# Nanobody design against a DUF1844 domain protein

The target was a DUF1844 domain-containing protein from an Acidobacteriota bacterium, and the sequence used may be just one domain of it. The binding site was a mostly helical surface with an adjoining loop, carrying both hydrophobic and charged side chains. The binder was a nanobody (VHH) of 126 residues.

Target sequence: MSHPTWHELYNAALIEFDLAKLPERVEATCQAIHQHRVQKGHTLSAEERKELDDALRVLFTLMQRAA

Starting nanobody: QVQLQESGGGLVQAGGSLTLSCAVSGLTSRIYAVGWFRQAPGKEREFVAAIIWSVGYPYYTDSVKGRFTISRDNAKNTVFLQMNSLKPEDTAVYYCAAHLLGGGPNPERERDYDYWGQGTQVTVSS

Predicted structure:
């Protein structure tokens, strides 16, 4: 069975209205981003690394505002 | 199904300030980001700034960092671009645009923006 990509999880977190579910979605996204970095290793482009770093910053901002 | 309407453009002297507005309507629940792009005569349209719709997280091109501020008024579905310390090289038609969920995660990519306003002229005289 396919697993959701980090990007799919990221989008799901951005539209989550239930604040009780939001931490779980953010954690799942962070884990998926980590796994993506590990799987790609040194083959991640500079552009892709920036995208992942930015996604984490957006999620951090989302959690701060939800708190 | 998203409509965008720019306003606030005009003529200003170098060092001056302008605030651009983008009124966003339609299926706003589908928006990932709203961005500003600009096109000077004879040049390709370029990314200026964007805001992640749901969280208010801003992005800027390097040449405007520290001078421009993008923000959103959640109550009015309006995005603002405060432009300070304007230079003649900021002269362009400024477009706001909407990037829907489902496209790429990078809000700087013009090709991922599905809906565009008509543009507003900003002219910075020396």

Residues are numbered sequentially along each chain, not by an antibody scheme. All structures and outcomes here came from prediction, and none was measured in a laboratory.

In the starting model, the nanobody's Tyr32 in CDR1 met the target's Tyr10 and Leu14. CDR2 lay along the target helix bearing Asp54, Val58 and Arg65, while CDR3 reached from the target's Trp6, His7 and Asn11 across to Glu47, Lys50 and Glu51. Each candidate was made from the running best and compared with it.

## CDR1 and CDR2 on the helical face

The first candidate changed Ser54 to Phe in CDR2, and predicted affinity fell sharply. The serine had only grazed the target's Leu14. A phenyl ring might have extended that hydrophobic contact, but the model could no longer place the nanobody with confidence, so the cause remained uncertain.

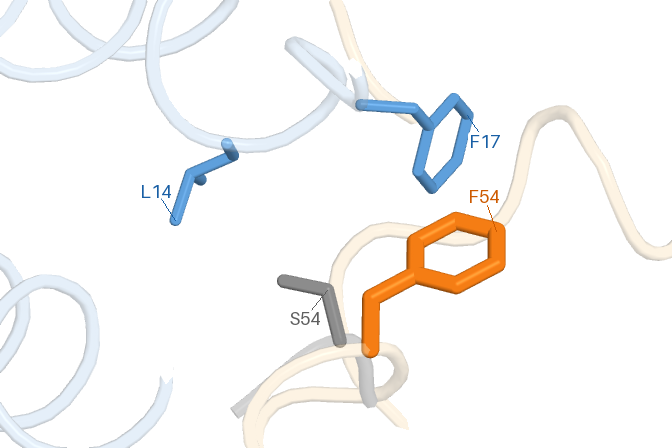
Ser54 to Phe beside the target's Leu14 and Phe17, with the old side chain gray, the new one orange and target residues blue. Here and below, any dashes link polar atoms that lie close in one sampled model; the text follows the consensus of the predictions, so the two can differ.

Ser54 to Ile, paired with Asn106 to Asp in CDR3, was far inferior by the score. No reliable binding arrangement emerged. Asn106 had rested against the target's Glu51, where an aspartate could be repelled, but either mutation might have been responsible.

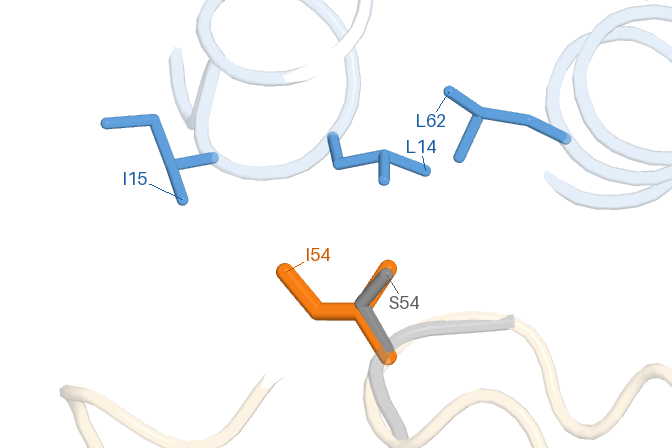
Ser54 to Ile, overlaid on the earlier pose, with the target's Leu14, Ile15 and Leu62.

With Tyr32 to Phe in CDR1, predicted affinity dropped steeply. The tyrosine had hydrogen-bonded to the target's Tyr10 and lain against both Tyr10 and Leu14. Removing only its hydroxyl left the complex poorly defined, which suggested that the hydrogen bond helped anchor the nanobody.

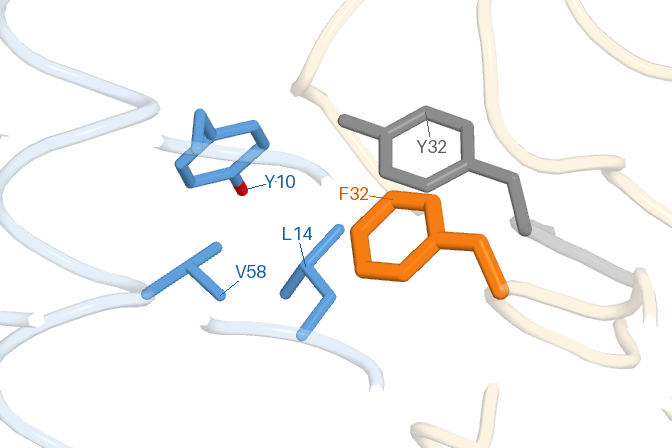
Tyr32 to Phe with the target's Tyr10, Leu14 and Val58.

Tyr32 to Trp was also far inferior by the score, and its placement was uncertain. Tryptophan can donate a hydrogen bond, but its bulkier ring holds the donor elsewhere and probably could not reproduce the fit to the target's Tyr10.

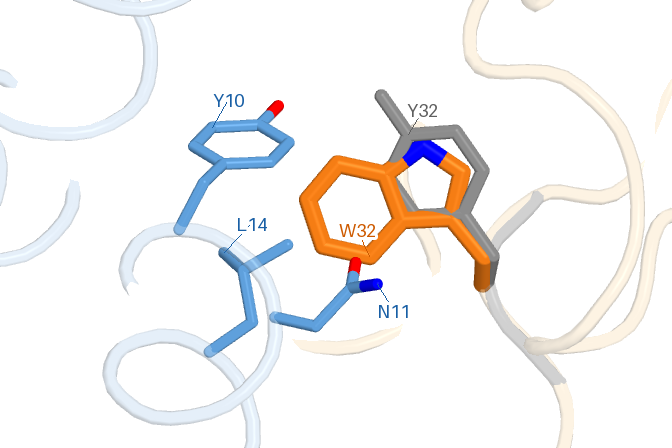
Tyr32 to Trp, overlaid on the earlier pose, with the target's Tyr10, Asn11 and Leu14.

Changing Tyr57 to Leu in CDR2 brought a large fall in predicted affinity. The ring had covered the target's Arg57 and Val58, and the variant could not be docked convincingly. A flat aromatic face may suit this surface better than a shorter, branched side chain.

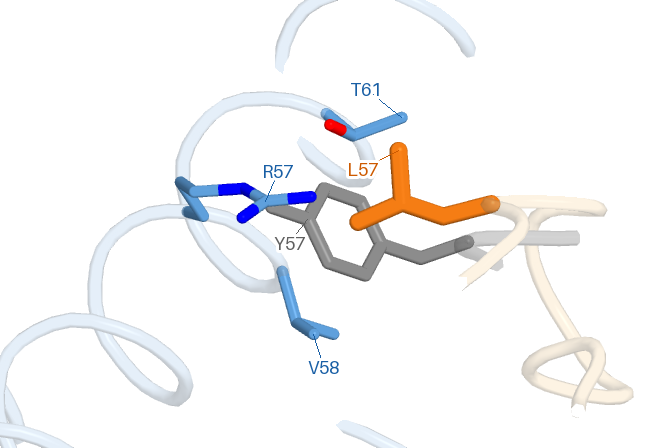
Tyr57 to Leu with the target's Arg57, Val58 and Thr61.

Val55 to Glu, also in CDR2, proved far inferior by the score. The valine had nestled against the target's Leu62 while its backbone hydrogen-bonded to Arg65. The variant had no dependable pose, plausibly because a carboxylate is costly to bury against leucine, even with an arginine nearby.

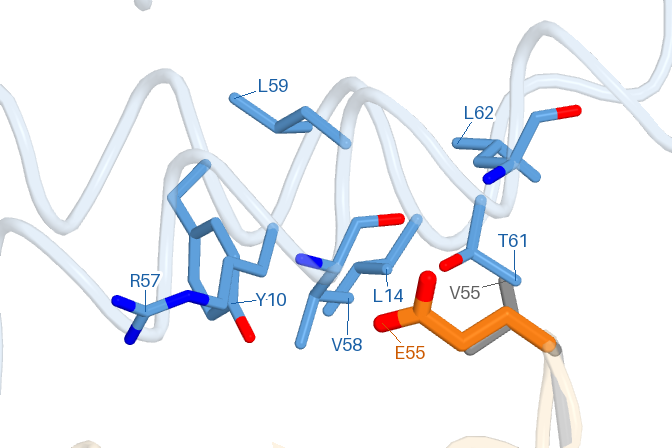
Val55 to Glu, overlaid on the earlier pose, among target residues including Val58, Thr61 and Leu62.

The next candidate changed Ser54 to Arg, and predicted affinity rose. Where serine had hardly reached the target, arginine hydrogen-bonded to the backbone of Leu14 and Glu16 and lay against Phe17 and Leu62. Its long stem and polar tip apparently served both the hydrophobic surface and the exposed backbone, as phenylalanine and isoleucine could not. This candidate became the running best.

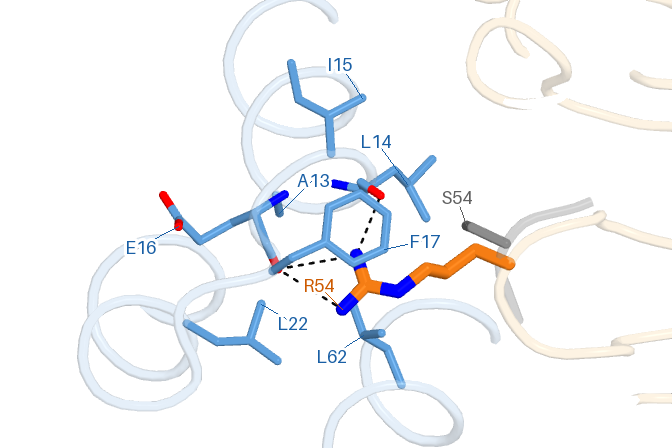
Ser54 to Arg among target residues including Leu14, Glu16, Phe17 and Leu62.

Tyr32 to Lys, combined with Asn106 to Asp, was far inferior by the score. Asn106 now only brushed the target's Glu47 and Glu51, whereas Tyr32 still held Tyr10 and Leu14. Losing the ring was a likely problem, but the model gave no trustworthy complex and the two mutations could not be separated.

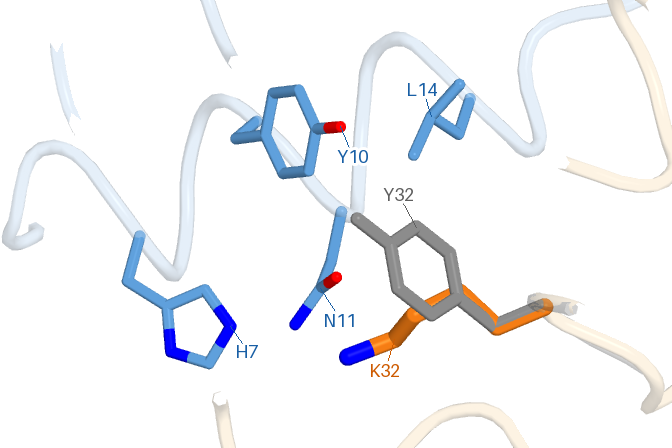
Tyr32 to Lys, overlaid on the earlier pose, with the target's His7, Tyr10, Asn11 and Leu14.

## CDR3 and the neighboring CDR1 and CDR2 contacts

Gly103 to Asn in CDR3 was superior by the score. The backbone hydrogen bond to the target's His7 persisted, and the nanobody's Arg54 gained packing against Leu14. The new side chain made no evident contact itself, so any benefit may have come indirectly, through loop shape. Asn103 joined Arg54 in the running best.

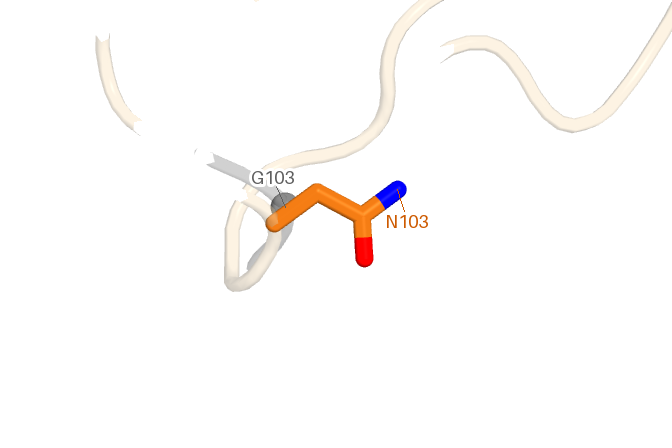
Gly103 to Asn, with no target residue near enough to be drawn.

Arg54 to Ile sent predicted affinity down sharply, and the model lost confidence in the pose. Isoleucine cannot make arginine's side-chain hydrogen bonds to the backbone of the target's Leu14 and Glu16. As with phenylalanine, hydrophobic bulk alone seemed unsuited to this spot.

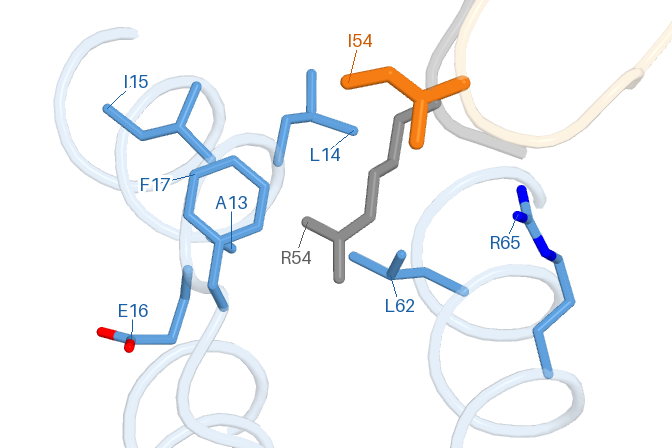
Arg54 to Ile among target residues including Leu14, Glu16, Phe17 and Leu62.

The candidate carrying Arg109 to Asn in CDR3 was far inferior by the score. A salt bridge to the target's Glu47 dwindled to a glancing contact. The short, neutral amide presumably lacked the reach and charge that this acidic patch favored.

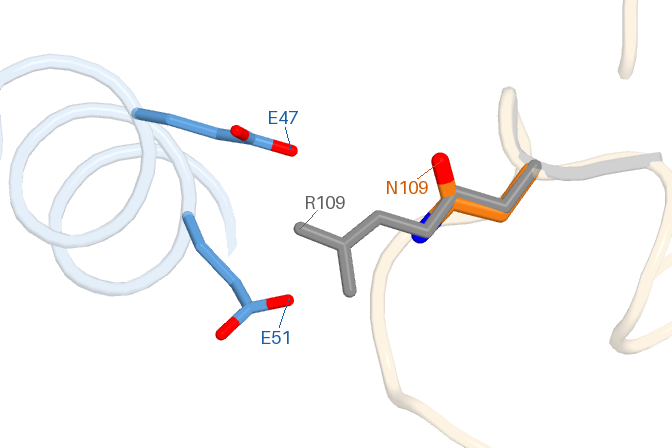
Arg109 to Asn with the target's Glu47 and Glu51.

For Tyr32 to Asp, predicted affinity fell steeply and the binding mode was unresolved. Aspartate offered no ring to set against the target's Tyr10 and Leu14. Taken together, the substitutions here suggested a need for both tyrosine's shape and its hydroxyl.

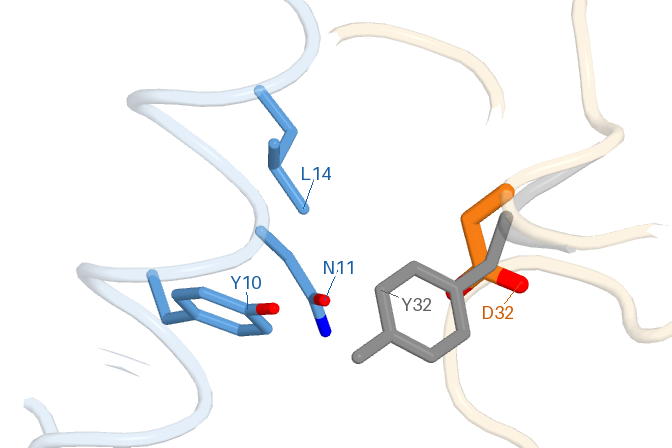
Tyr32 to Asp, overlaid on the earlier pose, with the target's Tyr10, Asn11 and Leu14.

Glu108 to Tyr in CDR3 was inferior by the score. The tyrosine still hydrogen-bonded to the target's Lys50 and leaned against it, but the salt bridge was gone. These neutral contacts apparently did not make up for the charge pair.

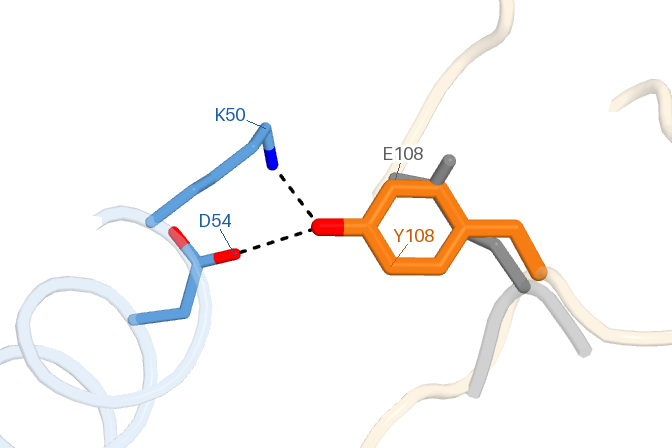
Glu108 to Tyr with the target's Lys50 and Asp54.

Gly56 to Asp in CDR2 came with Gly104 to Val in CDR3, and predicted affinity fell a long way. Asp56 turned a faint contact with the target's Arg65 into a salt bridge, and Arg109 gained one with Glu51, while Val104 only skimmed His7, as the glycine had. However, the nanobody's Leu101 lost contact with the target's Leu14, and Glu108 came close to the target's like-charged Asp54. Replacing either glycine might have distorted a loop enough to outweigh the new bridges.

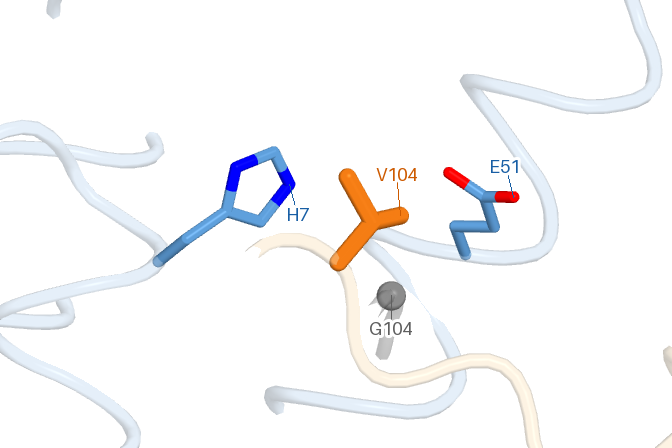
Gly104 to Val with the target's His7 and Glu51.

Asn103 to Gln together with Pro105 to Leu was far inferior by the score. Position 103 lost its backbone hydrogen bond to the target's His7, although Gly102 gained one to Asn11. Leu105 kept the proline's contacts with the target's Trp6 and His7 but exchanged Glu51 for Tyr10. CDR3 seemed to have shifted, and neither mutation could be blamed alone.

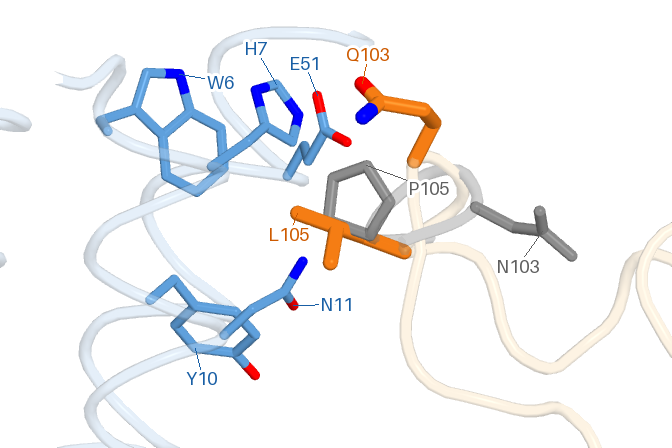
Pro105 to Leu and Asn103 to Gln with the target's Trp6, His7, Tyr10, Asn11 and Glu51.

Predicted affinity rose with Leu101 to Phe and Glu110 to Arg, both in CDR3. Phe101 retained the contacts with the target's Asn11 and Leu14 and also reached Ile15, while position 110 had no persistent target contact before or after. Wider hydrophobic coverage was a plausible explanation, though the charge reversal could also have contributed. Both mutations entered the running best.

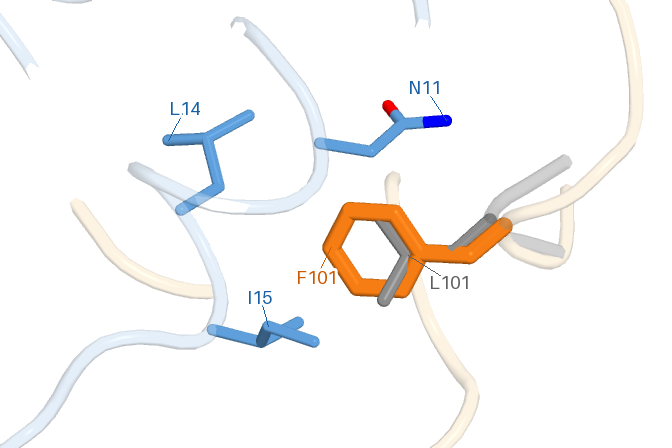
Leu101 to Phe with the target's Asn11, Leu14 and Ile15.

Gly104 to Ala was far inferior by the score. A marginal contact with the target's His7 disappeared, and the nanobody's Pro105 gained one with Tyr10, changes too small to explain the result. Since the valine candidate had also fared badly, the loop may need a backbone conformation that favors glycine.

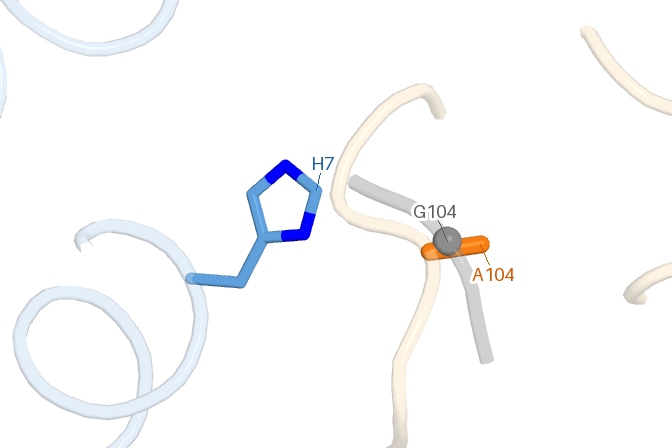
Gly104 to Ala with the target's His7.

Tyr57 to Phe with Arg109 to Lys left predicted affinity essentially unchanged. Phe57 still covered the target's Arg57 and Val58, and Lys109 kept the salt bridge to Glu47. Set against the earlier leucine and asparagine results, this suggested that the ring and the positive charge were what mattered. The running best was retained.

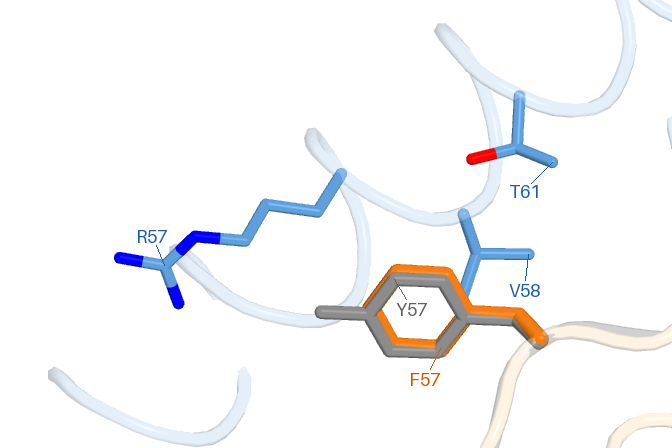
Tyr57 to Phe with the target's Arg57, Val58 and Thr61.

## The complete interface

The best design overall carried Ser54 to Arg, Leu101 to Phe, Gly103 to Asn and Glu110 to Arg. It was far superior to the starting nanobody by the score, and its interface was predicted with confidence.

Final nanobody: QVQLQESGGGLVQAGGSLTLSCAVSGLTSRIYAVGWFRQAPGKEREFVAAIIWRVGYPYYTDSVKGRFTISRDNAKNTVFLQMNSLKPEDTAVYYCAAHLFGNGPNPERRRDYDYWGQGTQVTVSS

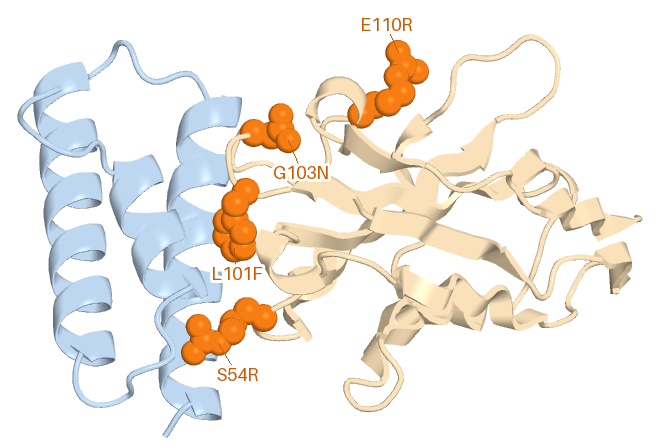
The final complex, with the target pale blue, the nanobody pale orange and side chains that differ from the start shown as orange spheres.

Around the target's Tyr10 and Leu14, the predictions favored tyrosine at nanobody position 32 and an arginine at 54 that could reach the backbone of Leu14 and Glu16. Phe101, introduced alongside Arg110, extended coverage to the target's Ile15. Along the helix bearing the target's Arg57, Val58 and Leu62, they favored hydrophobic valine at 55 and an aromatic ring at 57, with Ile52 and Tyr59 as untested supporting contacts.

In CDR3, the preferred arrangement kept Asn103, Gly104 and Pro105 near the target's Trp6 and His7, an acid at 108 facing Lys50, and a long basic side chain at 109 facing Glu47. The predictions argued against replacing Tyr32 or Gly104, putting purely hydrophobic bulk at 54 or an acid at 55, dropping the ring at 57, and neutralizing either charge pair.